Target, a putative transcriptional regulator from Bacillales: MIVIKLKETMKAQGYNIGTLAEAAGMHRNGISKILRGVNSGIEYETLERLCKALSCKVGDIIEYVEEDSAE

Starting binder, a nanobody: QVQLQESGGGLVQAGGSLRLSCTTSGFSDDNYVISWFRQAPGEEREFVGRINLRGLDTRYADSVKGRFTISRDNAKNTFYLQMNSLKTEDTAVYYCAAFDLGPHRQYWGQGTQVTVSS

Predicted structure:
């Protein structure tokens, strides 16, 4: 499954939705939707804006996690 | 196992300077963010600043910008918060925090008290 990792990454760097939106040049609604996990996809440009603002890699924003049945 | 220990807190007069230290251990690479937060009595914990080691870039809260500086020592085990031109409103417990981007996990120190007297 795809896991959204943006919340912890942004909070660790002192961002809230408003300040991250300003730093990334995005609308607050766009960030809020990503944080709620309701998107069916994320545009490459959106990923680039977030990575630049957070000085991070795409894998720090989203990750594919295989489901193991061990539990 | 990741460990963080703050030191360097104390009593200082307004207009003075103080340097806090955060000694880290247990990280295997530079894939993490070191942040400073502070909390005054009866208030919520407030972001102060951070250094992102991947890009070696810093970010500061507006309330401390130009007065506080985060740096790393040559041994790469210790991070500093240099606090200049201190004000009484800077009085708080200061926390060092690390966010390891690999396991996506936050770690906290115990905190160190800074008291700025007028």
């Amino acid at each position: 499954m795809i896991v959204i990792k943006l919340k912890e990454t942004m909070k660790a760097q002192g961002y809230n939705i408003g300040t991250l939106a300003e730093a990334a040049g995005m609308h607050r609604n766009g960030i809020s939707k990503i944080l709620r996990g309701v998107n069916s996809g994320i545009e490459y440009e959106t990923l680039e804006r977030l990575c630049k603002a957070l000085s991070c890699k795409v894998g720090d924003i989203i990750e594919y996690v295989e489901e193991d049945s061990a539990e | 196992q990741v460990q963080l220990q703050e030191s360097g807190g104390g009593l200082v007069q307004a207009g003075g300077s103080l340097r806090l230290s955060c000694t880290t251990s247990g990280f295997s690479d530079d894939n993490y963010v070191i942040s400073w937060f502070r909390q005054a009595p009866g208030e919520e914990r407030e972001f102060v600043g951070r250094i992102n080691l991947r890009g070696l870039d810093t970010r500061y809260a507006d309330s401390v910008k130009g007065r506080f500086t985060i740096s790393r020592d040559n041994a790469k085990n210790t991070f500093y918060l240099q606090m200049n031109s201190l004000k009484t409103e800077d009085t708080a417990v200061y926390y060092c925090a690390a966010f390891d981007l690999g396991p996506h996990r936050q770690y906290w120190g115990q905190g160190t008290q800074v008291t700025v007297s007028s």

The site combined the target's helical residues E8, T9, A12, Q13, L54 and D60 with loop residues including K5, G14, Y15, S55 and K57. The binder's CDR1 and framework met A12 to G14, CDR2 reached Q13 to Y15 and the stretch around S55, and CDR3 covered K5, E8, T9, A12 and D60. Numbering is sequential along each chain and follows no antibody scheme. All structures and binding outcomes here were computed, not measured.

## Step 1: R54Y and L101Y

When R54Y in CDR2 and L101Y in CDR3 were introduced, predicted binding held steady. Y54 lay against target S55, C56 and K57, removing a positive charge near K57 but also a salt bridge to D60. Y101 kept leucine's contact with target D60, added T9, S55 and C56, and hydrogen-bonded to Q13 and the L54 backbone. Gains and losses may have cancelled, and the starting design stayed.

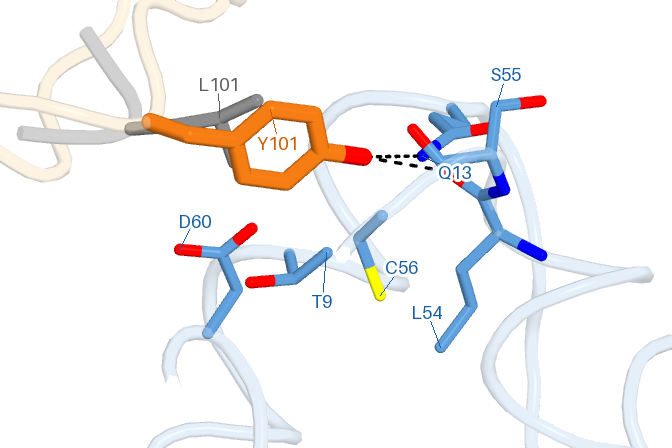
L101Y, with the old side chain in gray, the new one in orange, and target T9, Q13, L54, S55, C56 and D60 in blue. The close-ups each come from a single predicted structure, whose polar contacts are dashed; some don't hold up in repeat predictions, and the text doesn't count them.

## Step 2: N52R, R54S and R59H

The modelled effect of N52R, R54S and R59H in CDR2 was detrimental. The original residues had bonded to the target backbone at Q13, G14, L54 and S55 and paired with D60. The variant could not be placed reliably, so its contacts were unknown, and all three edits were dropped.

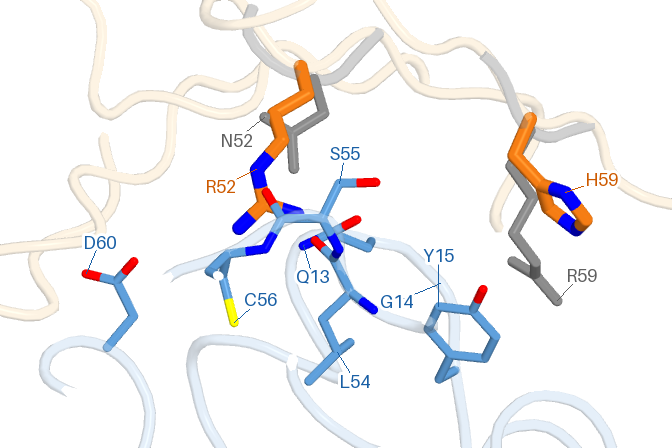
R59H and N52R laid onto the earlier pose, near target Q13, Y15, L54 and S55.

## Step 3: H104Q

Introducing H104Q in CDR3 gave tighter predicted binding. Histidine had rested against target K5 and E8. Glutamine stayed against K5 and hydrogen-bonded to its backbone and to target T9, while the binder's G102 backbone gained a bond to K5. A flexible amide may have reached these polar groups more easily than a ring. The edit was kept.

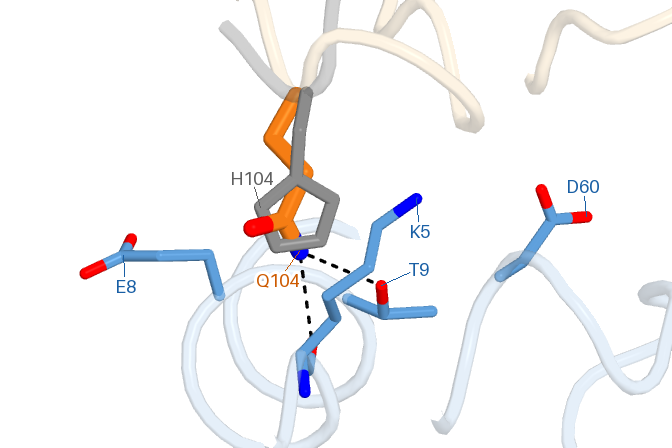
H104Q beside target K5, E8, T9 and D60.

## Step 4: G102E

When G102E entered CDR3 of the best design so far, predicted binding declined. Glycine had bonded to target K5 through its backbone, and the variant's placement was uncertain. An added acid may have been unwelcome near target D60 and E63. Glycine stayed.

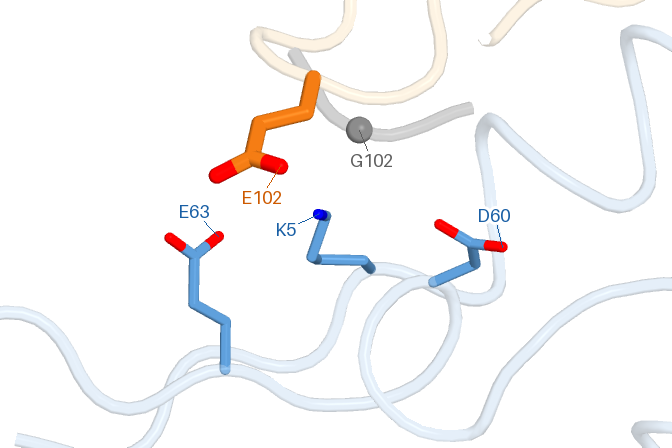
G102E with target K5, D60 and E63.

## Step 5: D57L

The effect of D57L in CDR2 on computed binding was unfavorable. Aspartate had hydrogen-bonded to target S55, which leucine only grazed. Binder L101 also traded target C56 for T9. A bulky hydrophobic group may have suited this polar spot poorly, and the edit was discarded.

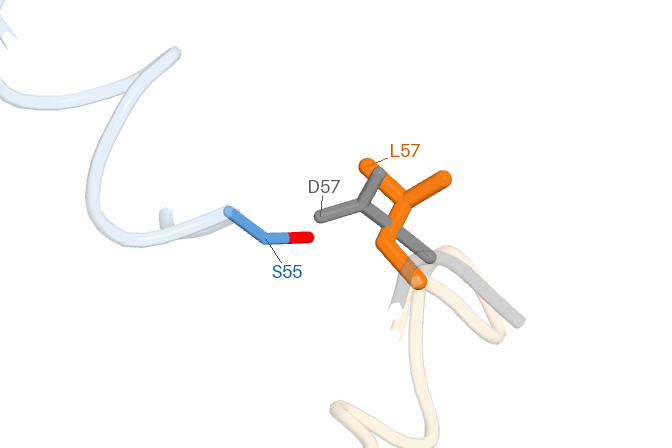
D57L next to target S55.

## Step 6: G55T and P103R

With G55T in CDR2 and P103R in CDR3, predicted binding tightened. Neither position had touched the target consistently. Afterwards T55 just brushed target S55, R103 had no lasting partner, and binder Q104 lost its bond to the target K5 backbone. These contacts did not explain the gain. Both edits were carried forward.

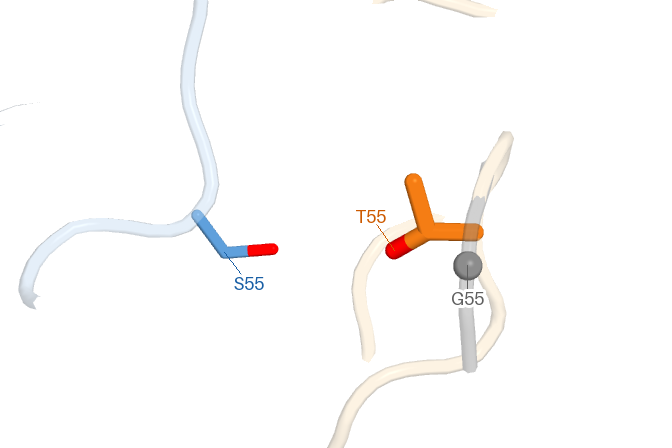
G55T near target S55.

## Step 7: V33I

When V33I was made in CDR1, modelled binding improved. Both side chains sat against target Q13, but isoleucine's extra carbon may have filled the space better. Binder R50 gained a hydrogen bond to the target A53 backbone and binder N52 to target S55, while binder R59 lost its bond to the target G14 backbone. I33 was retained.

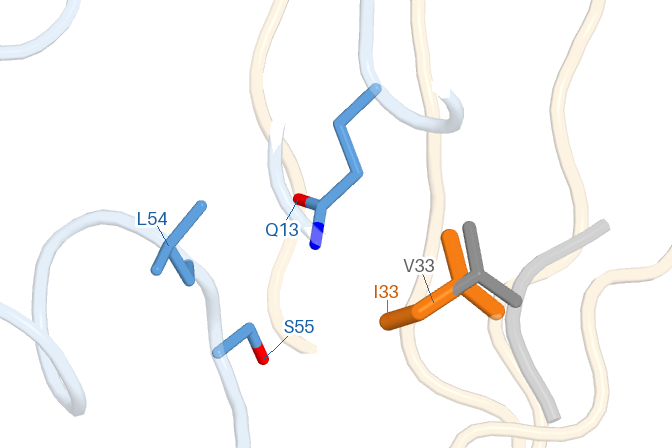
V33I with target Q13, L54 and S55.

## Step 8: D57N and R59F

The predicted effect of D57N and R59F in CDR2 was strongly detrimental. D57 had hydrogen-bonded to target S55, and R59 had both lain against and bonded to target Y15. No dependable pose emerged. Phenylalanine cannot supply arginine's hydrogen bonds, but this step did not separate the edits, and neither was kept.

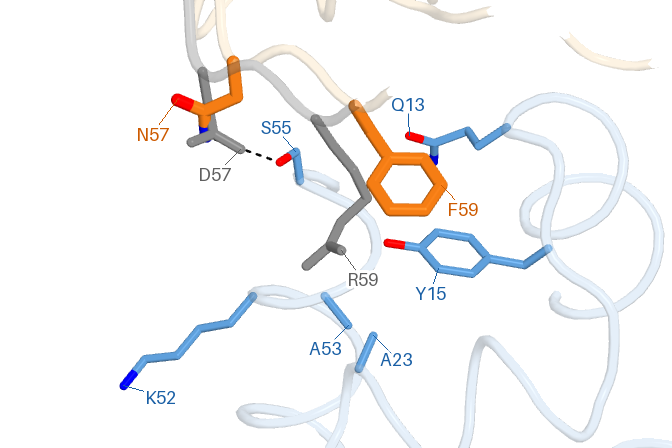
R59F and D57N among target Q13, Y15, A53 and S55.

## Step 9: R59E

Introducing R59E alone gave much looser predicted binding. It reversed the charge of the CDR2 residue facing target Y15, and the binder could no longer be positioned with confidence. This suggested that arginine's reach, positive charge or hydrogen-bond donors mattered beside that aromatic ring. R59 stayed.

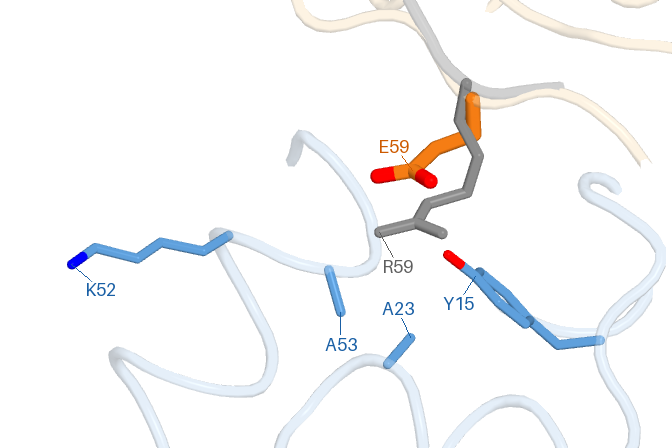
R59E laid onto the earlier pose, with target Y15, A23, K52 and A53.

## Step 10: R50Y

When R50Y was introduced in CDR2, computed binding declined sharply. Tyrosine preserved the packing and hydrogen bonding with target Q13 but lost the bond to the A53 backbone. Binder N52 also lost a bond to target S55, and binder L101 left target C56. Arginine's value probably lay in spanning both segments of the site. The edit was rejected.

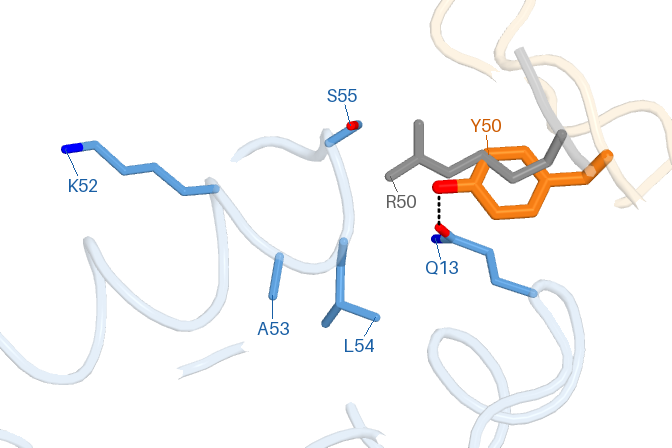
R50Y with target Q13 and K52 to S55.

## Step 11: G102S, Q104R and Q106V

The effect of G102S, Q104R and Q106V in CDR3 on predicted binding was highly unfavorable. S102 only skimmed target V3, K5 and E63, R104 exchanged target K5 and T9 for E8, and V106 lost a faint contact with target A12. The whole binder shifted, with its I33 leaving target Q13 and its R50 losing the bond to that residue. This displacement may explain the loss, though no single edit could be blamed. None was kept.

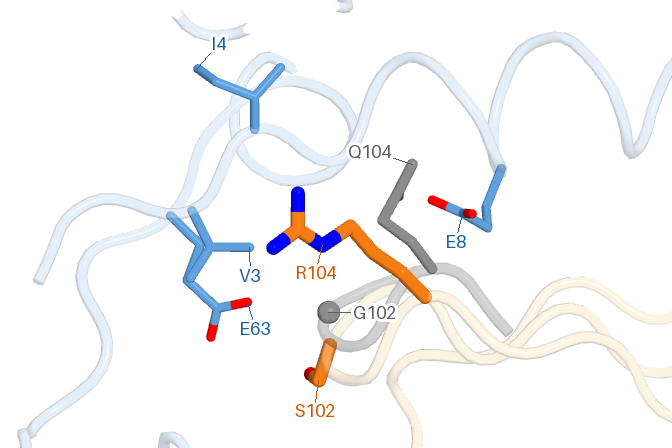
Q104R and G102S, with the old binder laid onto the new pose, near target V3, I4, E8 and E63.

## Step 12: S28T, N52S and G102S

Introducing S28T, N52S and G102S, one in each CDR, gave tighter modelled binding. Position 28 still made no regular contact. S52 gave up asparagine's hydrogen bonds to target S55, and S102 lost the backbone bond to target K5, each leaving only light contact. Binder N31 gained packing against target K57, but the contacts did not clearly account for the improvement. All three edits went forward.

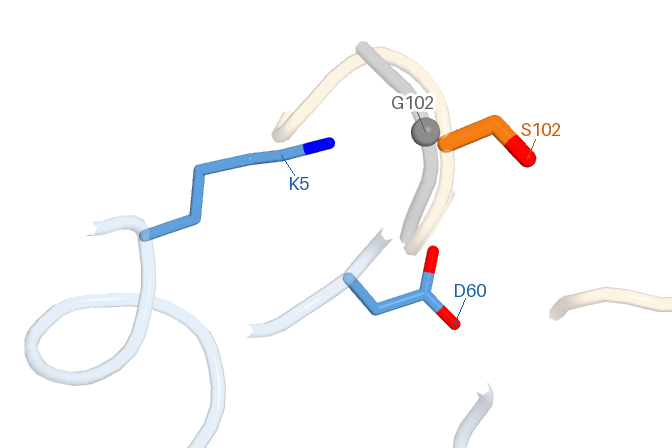
G102S beside target K5 and D60.

## Step 13: Q104H

When Q104H restored the original CDR3 residue, predicted binding held steady. Histidine again rested on target K5 and E8, without the bond to T9. Glutamine's advantage in step 3 therefore seemed to depend on the surrounding sequence. The best design so far kept Q104.

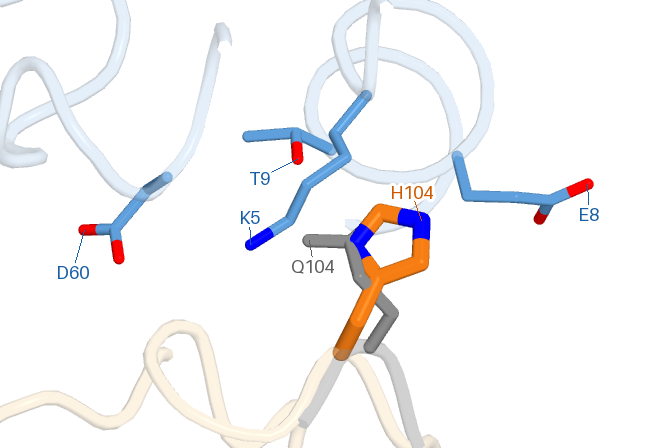
Q104H with target K5, E8, T9 and D60.

## Step 14: R59Y and S102R

The computed effect of R59Y in CDR2 and S102R in CDR3 was detrimental. Y59 still lay against target Y15 but lacked arginine's bonds to it and the Q13 backbone, although binder R50 picked up a bond to Y15. R102 formed a salt bridge with target D60 while approaching the like-charged K57, and binder N31 lost its contacts with both. Either edit could have been costly, and both were dropped.

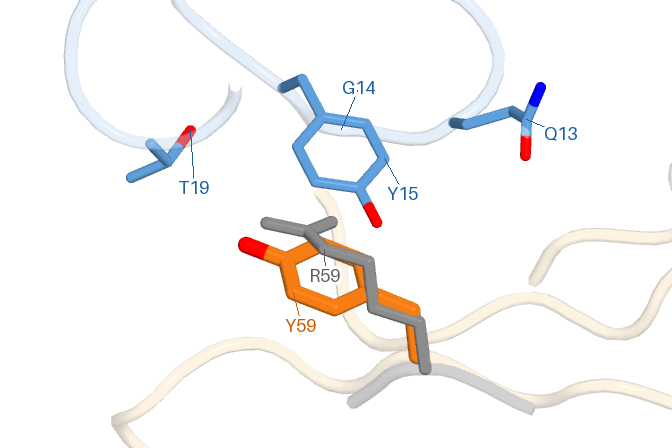
R59Y near target Q13, G14, Y15 and T19.

## Step 15: D57A

With D57A in CDR2, predicted binding stayed about level. Alanine lost the hydrogen bond to target S55 and hardly reached that residue. The bond thus appeared dispensable, pointing to leucine's bulk as the likelier problem in step 5, although the background had since changed. D57 remained.

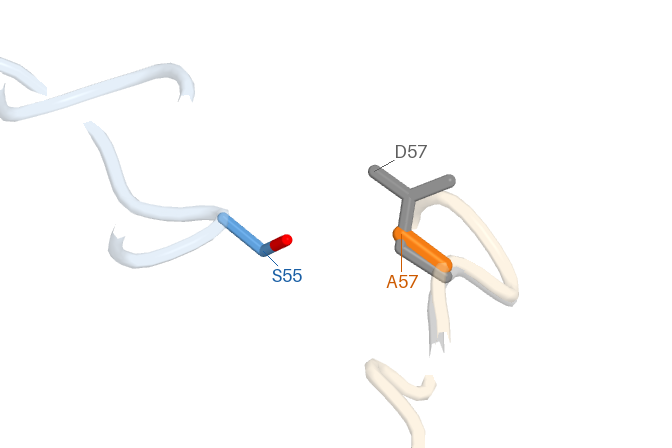
D57A next to target S55.

## Step 16: I33F, S102R and Q104H

When I33F in CDR1 was combined with S102R and Q104H in CDR3, modelled binding fell steeply. F33 touched target S55 as well as Q13, R102 only grazed target K5, and H104 traded the bond to target T9 for contact with E8. Binder N31 lost target K57 and D60, and binder R50 lost the target A53 backbone. Since Q104H alone had been neutral, the larger residues at 33 and 102 were the likelier causes. The set was discarded.

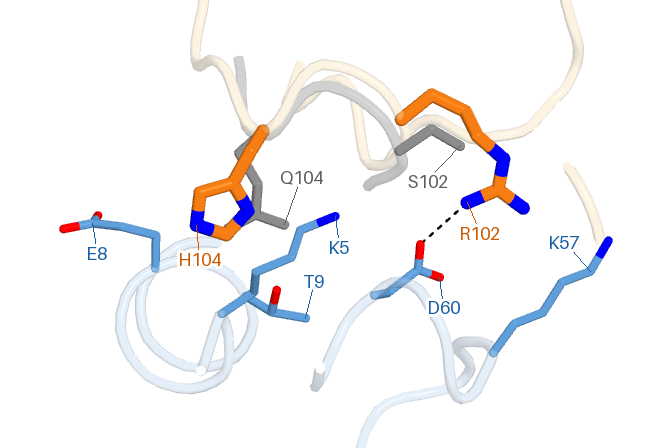
Q104H and S102R with target K5, E8, T9, K57 and D60.

## Step 17: R54D

The effect of R54D in CDR2 on predicted binding was unfavorable. Arginine had lain against target K57 despite their like charges. Aspartate formed a salt bridge instead, but binder N31 lost its packing on K57. The new ion pair may not have repaid the lost packing, and R54 stayed.

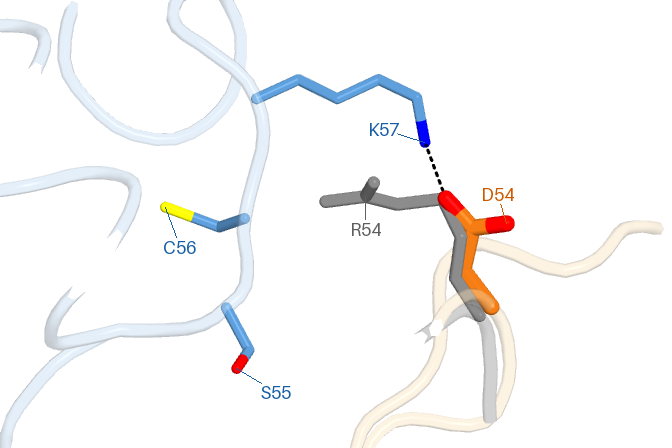
R54D beside target S55, C56 and K57.

## The final design and what the target wants

The best design overall came from step 12: QVQLQESGGGLVQAGGSLRLSCTTSGFTDDNYIISWFRQAPGEEREFVGRISLRTLDTRYADSVKGRFTISRDNAKNTFYLQMNSLKTEDTAVYYCAAFDLSRQRQYWGQGTQVTVSS

It carried S28T, V33I, N52S, G55T, G102S, P103R and H104Q. Its predicted binding was far better than the starting design's, and its interface was modelled with confidence.

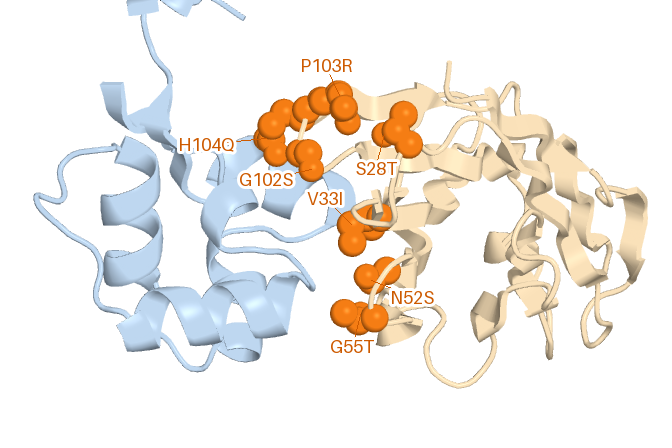
The whole final complex, with the target in pale blue, the binder in pale orange and side chains that differ from the start as orange spheres.

The predictions favored a binder centered on target Q13 and Y15. That meant isoleucine at 33 against Q13, arginine at 50 linking Q13 to target A53 and S55, and arginine at 59 lying against and bonding to Y15. Every variant that replaced either arginine fared worse. Binder S35, F47 and F99 contacted the target between E8 and G14 but were never varied.

Around that center, the models favored keeping binder N31 against target K57 and D60, binder L101 against target C56 and D60, and arginine over aspartate at binder position 54. They accepted glutamine or, in the later background, histidine at 104, glycine or serine at 102, and aspartate or alanine at 57. They disfavored leucine at 57, large charged residues at 102, and a combination containing phenylalanine at 33. New salt bridges to target K57 or D60 were not enough to improve predicted binding when existing contacts were lost alongside them.